The binder covers a patch of the archaeal UPF0235 protein CMA63_03650 made of several strands, their neighbouring loops and the chain's helical end. It is an antibody Fv with a heavy chain (HC) and a light chain (LC). Every structure and binding effect described here is computed, not measured.

Target: MTCRIAPICRLINGQVVWLNVALASCIQSTLDGAVLIDVEVLPGSKRQGIIGFNQWRGKLTVAVRAEARNGMANQAVVHVMATSLSLSTSKMHVVSGAKSRIKKVRIEGVHSDHLIEKITTLVEG

Starting design: VH: QVQLQQSGAELVRPGTSVKVSCKASGYRFTAFSIEWIKQRPGQGLEWIGVIYPKLGETNYNEKFRVKATLTADKSSSTAYMQLSSLTSDDSAVYFCARDLGTYWGQGTLVTVSA VL: DIVMTQAAPSVPVTPGESVSISCRSSKSLLESNNGNQLFWFLQRPGQSPQVLIYRGSNRASGVPDRFSGSGSGTAFTLRISRVEAEDVGVYYCMQDLQSPITFGSGTRLEIK

Structure prediction before any mutation:
């Protein structure tokens, strides 16, 4: 294991290695250089954000204030994720599950390793 | 190394409340959900709900929305389930589980007796 | 609620033989791009349940390859080949396509 960001990662830090492996089960790279991530949406939440992940279900959990009405949850998911990850909403799209609590989000312009690091930092902080 | 340790068996009277604890260790408490499962003797499993300790958000089985209240204390890495207005139908073993996967607490027997 | 049906409450098996446990759902569990939202759990005597198979056919870490999950949509099968004494317990199917999460009634595997 190699870590390039010393303040948040160490070569012998089993927690960082373990969290990255578990999270990687939720993330796929595409042949054209984008990243796909499976998410589970909690609509109508009092607070919003990325709140966890589950390797068995292969999903990142995203809480949104928007209710589970068609269309509103999709826009809310993109906005919460982009804001949380400091990425542009124009590079994020719900590509599957528009009417489902389980959605697939395509993210352009980010490497999968970098995305894992950003999400790990959020979930651990 | 991952461990979920639940509080001990409870013998309680109808109409009262009980609070079951689930203390987590060996992993980052805020990174994973804690789910609660009811099992009556000799019967199957019912999902009560889930709590995400990071922000304290919950999702309940509607059957248990009034009966159960899920909370989490990040400072002690402990999840709690409170059951209210107890009746004999609430007598069961209750489990907590991380992500409803491989790591489960040992179960807490709640017996409601007149 | 999605109803999960395990028609057999128990299945006897001779050690070394194979057995299949069936599970049906009242609604298709196939989610586009994430597969079947169907899970199998084992609860050994006196123990807590634990996941064996996730998303239809994927074995959890440490689960022997003699356990296999198959099926899609509304009908699923857990196959256990070369059954061993440690396989005794109750097997539950579970769906997580929609809230609430629901379980089948369980199938008890008995050695005989």
């Amino acid at each position: 294991m190699t870590c390039r960001i010393a303040p948040i990662c160490r070569l012998i830090n089993g927690q960082v290695v373990w969290l990255n492996v578990a999270l990687a089960s939720c993330i796929q790279s595409t042949l054209d250089g984008a990243v796909l991530i499976d998410v589970e949406v909690l609509p109508g939440s009092k607070r919003q954000g990325i709140i966890g992940f589950n390797q068995w279900r292969g999903k990142l959990t995203v809480a949104v204030r928007a209710e589970a009405r068609n269309g509103m949850a999709n826009q809310a998911v993109v906005h919460v994720m982009a804001t949380s990850l400091s990425l542009s909403t124009s590079k994020m799209h719900v590509v599957s599950g528009a009417k489902s609590r389980i959605k697939k989000v395509r993210i352009e312009g980010v490497h999968s390793d970098h995305l894992i690091e950003k999400i790990t930092t959020l979930v651990e902080g | 190394q991952v461990q979920l340790q639940q509080s001990g068996a409870e013998l309680v009277r109808p109409g009262t409340s009980v609070k079951v604890s689930c203390k987590a260790s060996g992993y980052r408490f805020t990174a994973f959900s804690i789910e609660w499962i009811k099992q009556r003797p000799g019967q199957g499993l019912e999902w009560i709900g889930v709590i995400y300790p990071k922000l304290g958000e919950t999702n309940y089985n509607e059957k248990f929305r009034v009966k159960a209240t899920l909370t989490a204390d990040k400072s002690s890495s402990t999840a709690y389930m409170q059951l209210s207005s107890l009746t004999s139908d609430d007598s069961a073993v209750y489990f907590c589980a991380r992500d409803l996967g491989t790591y489960w607490g040992q179960g807490t027997l709640v017996t409601v007796s007149a | 609620d999605i109803v999960m049906t395990q028609a057999a409450p128990s299945v006897p098996v001779t050690p070394g033989e194979s057995v299949s446990i069936s599970c049906r759902s009242s609604k298709s569990l196939l989610e586009s791009n994430n597969g079947n939202q169907l899970f199998w759990f084992l609860q050994r005597p006196g123990q807590s349940p634990q996941v064996l198979i996730y998303r239809g056919s994927n074995r959890a870490s440490g689960v022997p390859d003699r356990f296999s999950g198959s099926g899609s949509g509304t009908a699923f099968t857990l196959r256990i080949s070369r059954v061993e004494a440690e396989d005794v317990g109750v097997y539950y199917c579970m769906q997580d396509l929609q809230s609430p999460i629901t379980f089948g009634s369980g199938t008890r595997l008995e050695i005989k």

Numbering is sequential along each chain, and residues without an HC or LC label are the target's. Each step modifies the current lead, initially the starting design.

Is the variant with L to I at HC position 55 and L to M at LC position 97 worse at binding than the current lead?

Prediction: No, it is equivalent. In CDR-H2, HC I55 keeps leucine's contacts with R47 and I51. In CDR-L3, LC M97 gives up a backbone hydrogen bond to R101 at no evident cost. Neither mutation is kept.

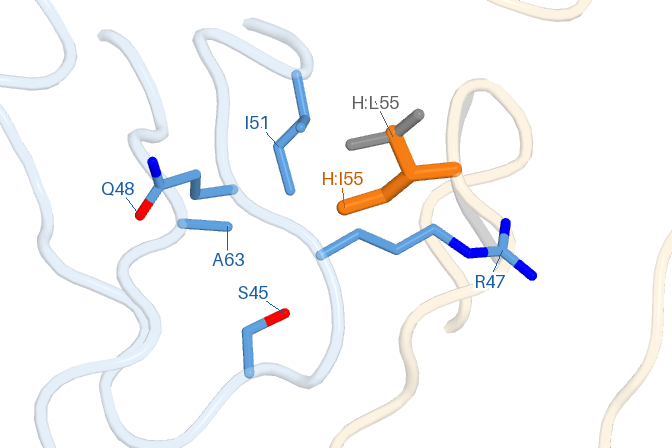
L to I at HC position 55 near target R47 and I51, with the old side chain gray, the new one orange and target residues blue. Each close-up shows one of several predicted models, with close polar atoms joined by dashes; a bond that most other predictions lack is treated as absent in the text.

Would you call A to V at HC position 31, with F to Y at HC position 32, a gain or a loss?

Prediction: Seemingly a gain, and the pair becomes the current lead. In CDR-H1, the larger valine trades L19 for F53, V123 and E124. Tyrosine leaves W18 for A22, stays against F53 and adds a hydrogen bond to N20. Either mutation could be responsible.

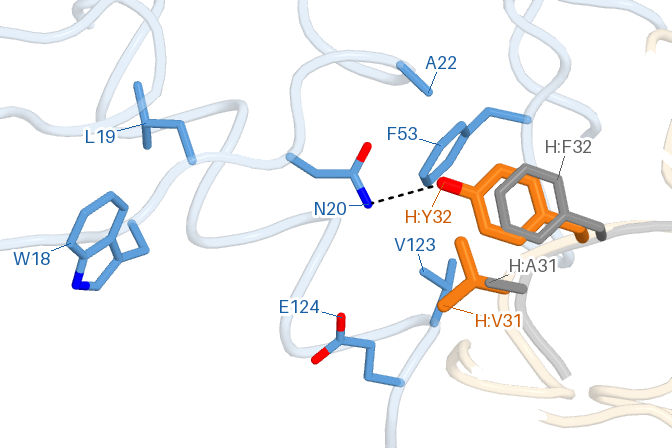
A to V at HC position 31 and F to Y at 32, near target N20, F53 and V123.

Does Y to L at HC position 52, with Y to S at LC position 54, outperform the current lead?

Prediction: No, it underperforms badly, and both are dropped. HC Y52 lay against L42, I51 and T61, and the framework residue LC Y54 against W56. The variant cannot be placed reliably, perhaps because two broad aromatic contacts vanish together.

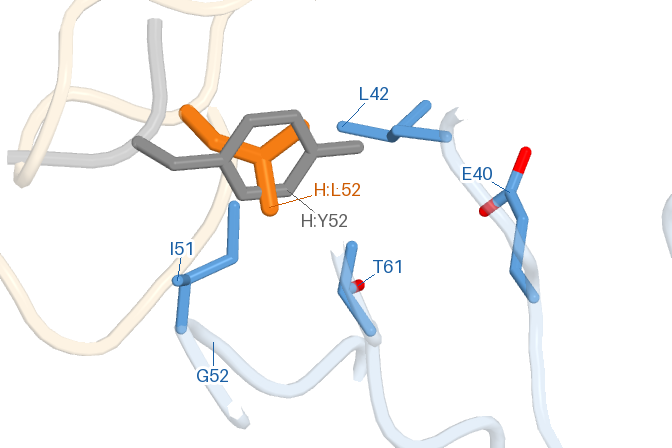
Y to L at HC position 52, near target L42, I51 and T61.

Does E to D at LC position 31 compromise binding?

Prediction: It doesn't; it strengthens it and joins the current lead. This CDR-L1 acid touches I102 at either length. Far away, HC T30 gains a hydrogen bond to the E124 backbone, but the local contacts do not explain the improvement.

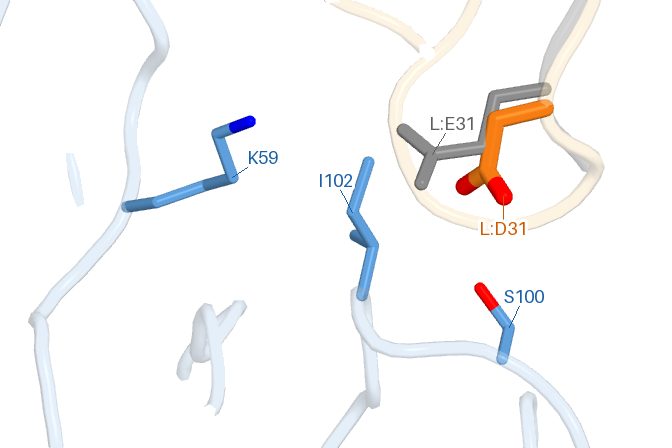
E to D at LC position 31, near target K59 and I102.

May I ask whether N to T at LC position 33, with D to G at LC position 96, loosens the binder's hold?

Prediction: Yes, the hold is greatly reduced, so the lead stands. Threonine bonds to K59 in place of asparagine's contacts with S96, I102 and K104. Glycine forfeits the CDR-L3 salt bridges to R57 and R101, and HC E35 loses its own to R57. This step cannot divide the blame.

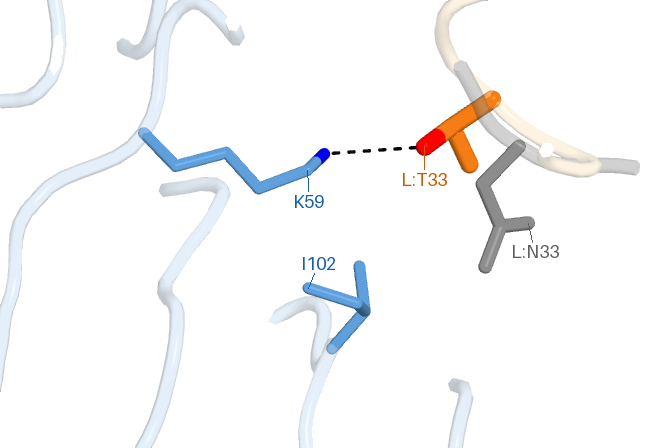
N to T at LC position 33 near target K59 and I102, with the old binder laid onto the new pose.

Is the variant with N to D at LC position 34 a poorer binder than the current lead?

Prediction: Yes, it is worse and is set aside. Aspartate gains a salt bridge to K59 but loses asparagine's hydrogen bond to D38, and the HC E35 bridge to R57 breaks. An acid probably sits poorly near the acidic D38.

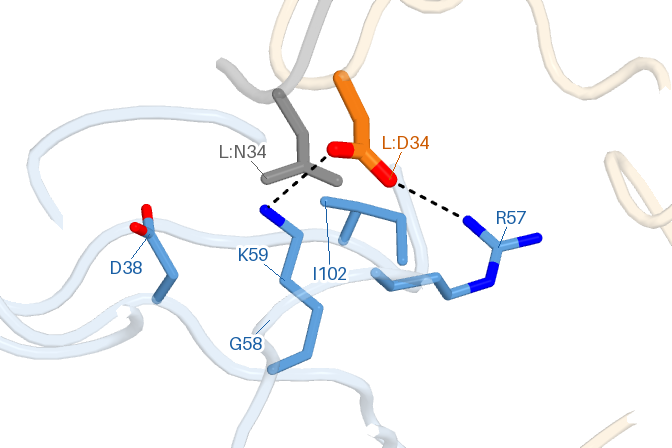
N to D at LC position 34, near target D38 and K59.

In your view, is K to L at HC position 54, with S to G at LC position 32, a gain or a loss?

Prediction: Seemingly a loss, and neither is kept. Leucine still meets I51, but loses V123 and lysine's hydrogen bonds to the L122 and G125 backbones. LC S32 only grazed S96, though glycine might make its loop more flexible.

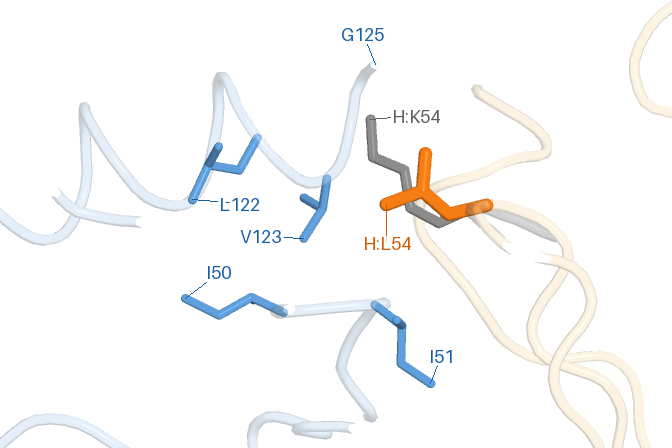
K to L at HC position 54, near target I51, L122 and G125.

Does K to L at HC position 54, with D to G at LC position 96, beat the current lead?

Prediction: No, it falls far short and is discarded. Leucine touches both I51 and V123 here, still without lysine's hydrogen bonds. The salt bridges from LC D96 and HC E35 disappear again.

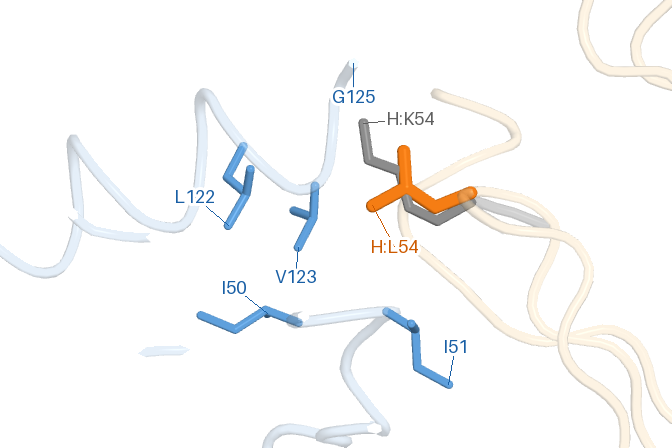
K to L at HC position 54, near target I51 and V123.

Tell me if D to G at LC position 96, alone, compromises binding.

Prediction: Yes, severely, so the aspartate stays. Glycine offers R57 only a backbone hydrogen bond, and HC E35 again lets go of that arginine. A new bridge from LC D31 to K59 does not compensate. Losing this charge pairing could account for both earlier losses involving this mutation.

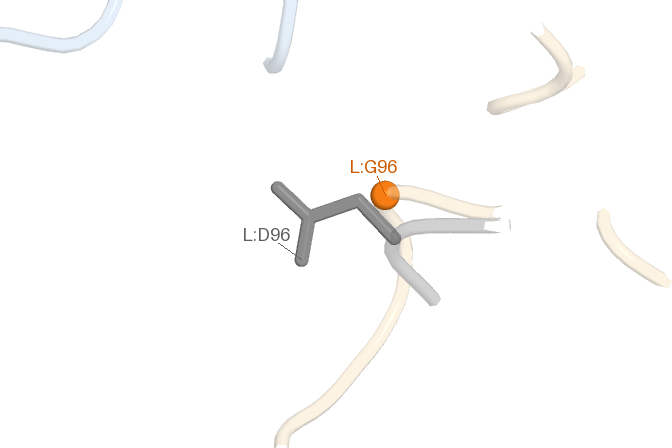
D to G at LC position 96, with the old binder laid onto the new pose and no target residue close enough to draw.

Do K to L at HC position 54 and D to G at HC position 99 together weaken the hold?

Prediction: No, the hold is about the same, and the lead is unchanged. In CDR-H3, aspartate bonded to N54 and R57 through its backbone, and glycine retains the N54 bond. HC L54 keeps I51 and V123, so lysine's hydrogen bonds look dispensable in this pairing.

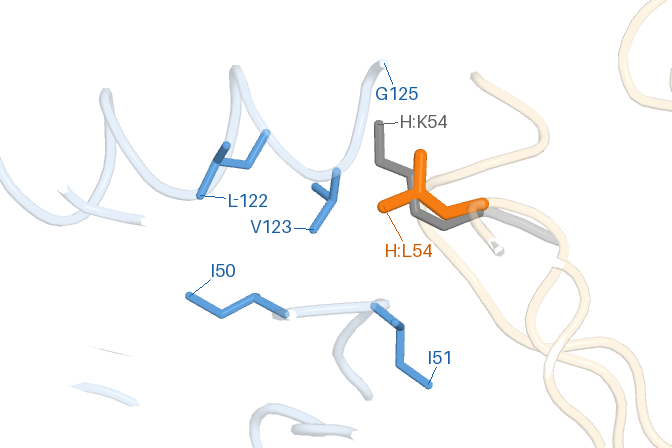
K to L at HC position 54, near target I51, V123 and G125.

Is the variant with K to I at HC position 54 and D to L at HC position 99 worse than the current lead?

Prediction: Yes, far worse, and it is dropped. No dependable pose emerges. Leucine may fit poorly beside N54, or the branched isoleucine beside I51; the two cannot be separated.

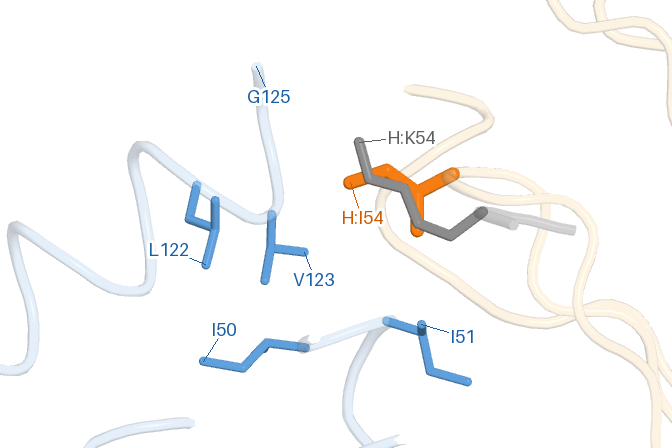
K to I at HC position 54, near target I51 and V123.

Would you judge N to T at LC position 33, with P to Q at LC position 100, a gain or a loss?

Prediction: Seemingly a gain, and both enter the current lead. Threonine keeps the hydrogen bond to S96 and, despite losing those to I102 and K104, nestles against I102, K103 and K104. LC position 100 makes no lasting contact either way, but its neighbour LC S99 now bonds to R101. Closer packing or a relaxed CDR-L3 could explain the gain.

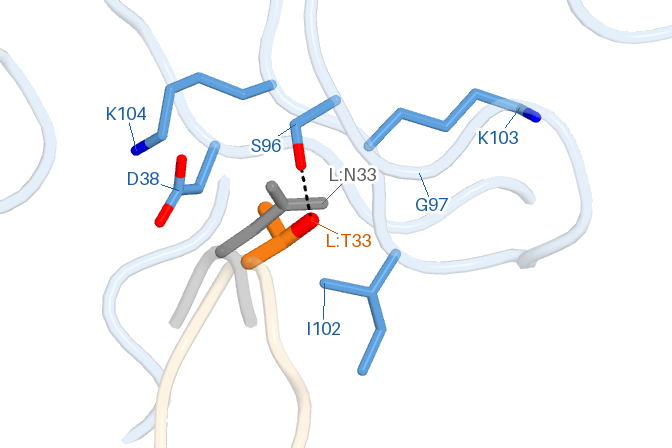
N to T at LC position 33, near target S96, I102 and K104.

Does Y to F at HC position 32, with Y to K at HC position 52, outperform the current lead?

Prediction: No, it underperforms by a wide margin, and both tyrosines stay. Phenylalanine loses the N20 bond and only brushes F53. Lysine still reaches L42, I51 and T61, but plausibly brings an unwelcome charge to this largely nonpolar patch.

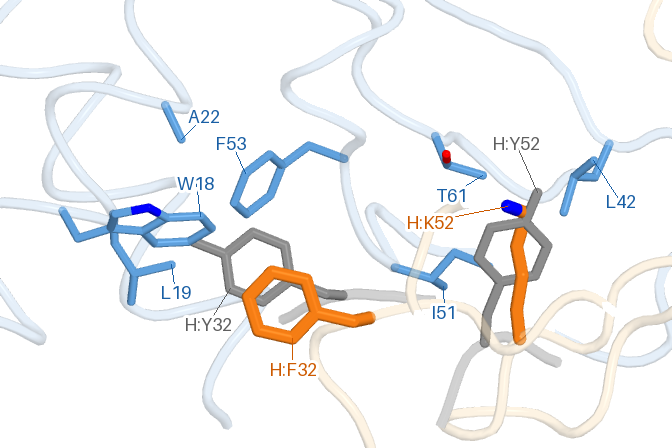
Y to K at HC position 52 and Y to F at 32, near target L42, I51 and F53.

Does L to I at HC position 55, with F to L at LC position 39, compromise binding?

Prediction: Yes, heavily, and neither is kept. HC I55 still covers R47 and I51. LC F39 in CDR-L1 touched W56 and R57, whereas leucine reaches only W56, and the HC E35 bridge breaks. Since HC I55 was tolerated earlier, the missing ring is the likelier cause.

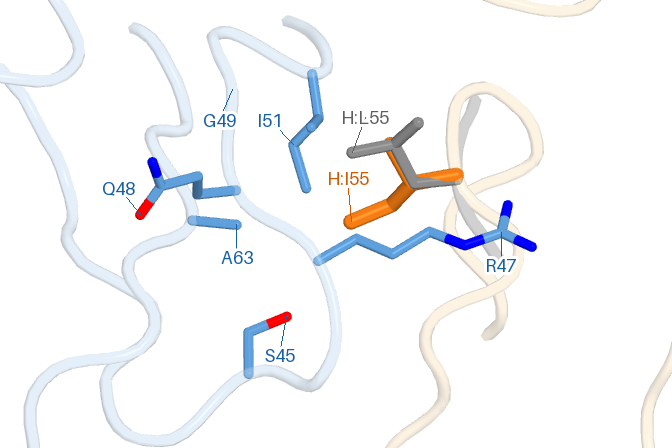
L to I at HC position 55, near target R47 and I51.

If I may ask, does D to W at HC position 99 reduce the binder's hold?

Prediction: Yes, sharply, so the lead stands. The model finds no trustworthy placement. Tryptophan is probably too bulky where aspartate's backbone approaches N54 and R57, consistent with the results for glycine and leucine.

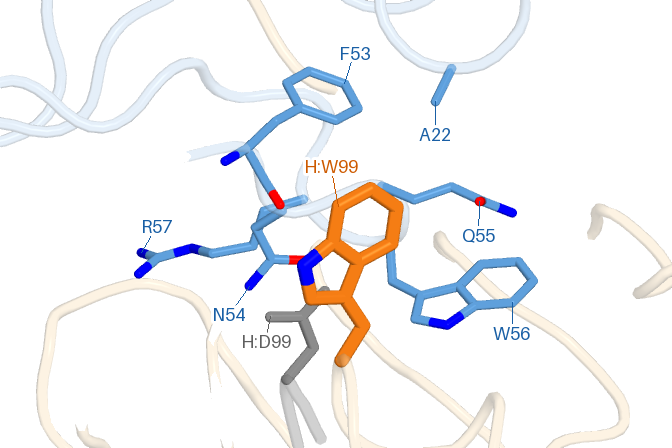
D to W at HC position 99, near target N54, W56 and R57.

The best design carries HC V31 and Y32 with LC D31, T33 and Q100. It is predicted to bind far better than the start, through a confidently modelled interface.

Final design: VH: QVQLQQSGAELVRPGTSVKVSCKASGYRFTVYSIEWIKQRPGQGLEWIGVIYPKLGETNYNEKFRVKATLTADKSSSTAYMQLSSLTSDDSAVYFCARDLGTYWGQGTLVTVSA VL: DIVMTQAAPSVPVTPGESVSISCRSSKSLLDSTNGNQLFWFLQRPGQSPQVLIYRGSNRASGVPDRFSGSGSGTAFTLRISRVEAEDVGVYYCMQDLQSQITFGSGTRLEIK

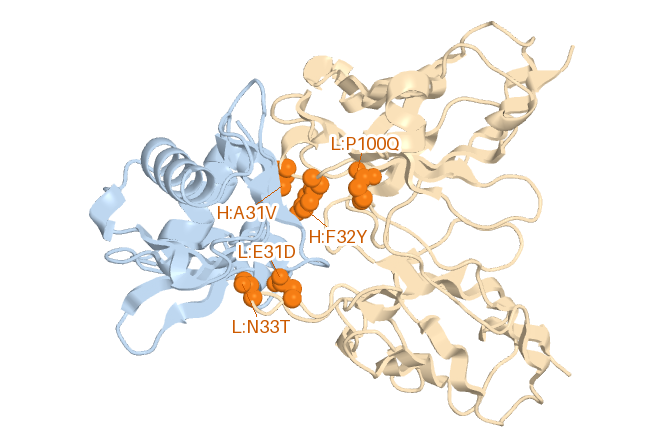
The final complex, with the target pale blue, the binder pale orange and side chains that differ from the start as orange spheres.

The predictions favor surrounding R57 with acids at LC 96 and HC 35 and an aromatic ring at LC 39. They favor tyrosines at LC 54 against W56 and at HC 52 against L42, I51 and T61, although these were only changed alongside other mutations. Valine and tyrosine at HC 31 and 32 suit the F53 region, and CDR-L1 does best with aspartate at 31, threonine at 33 and neutral asparagine at 34. They argue against bulk at HC 99, an acid beside D38 and, most consistently, stripping R57 of its acidic partners.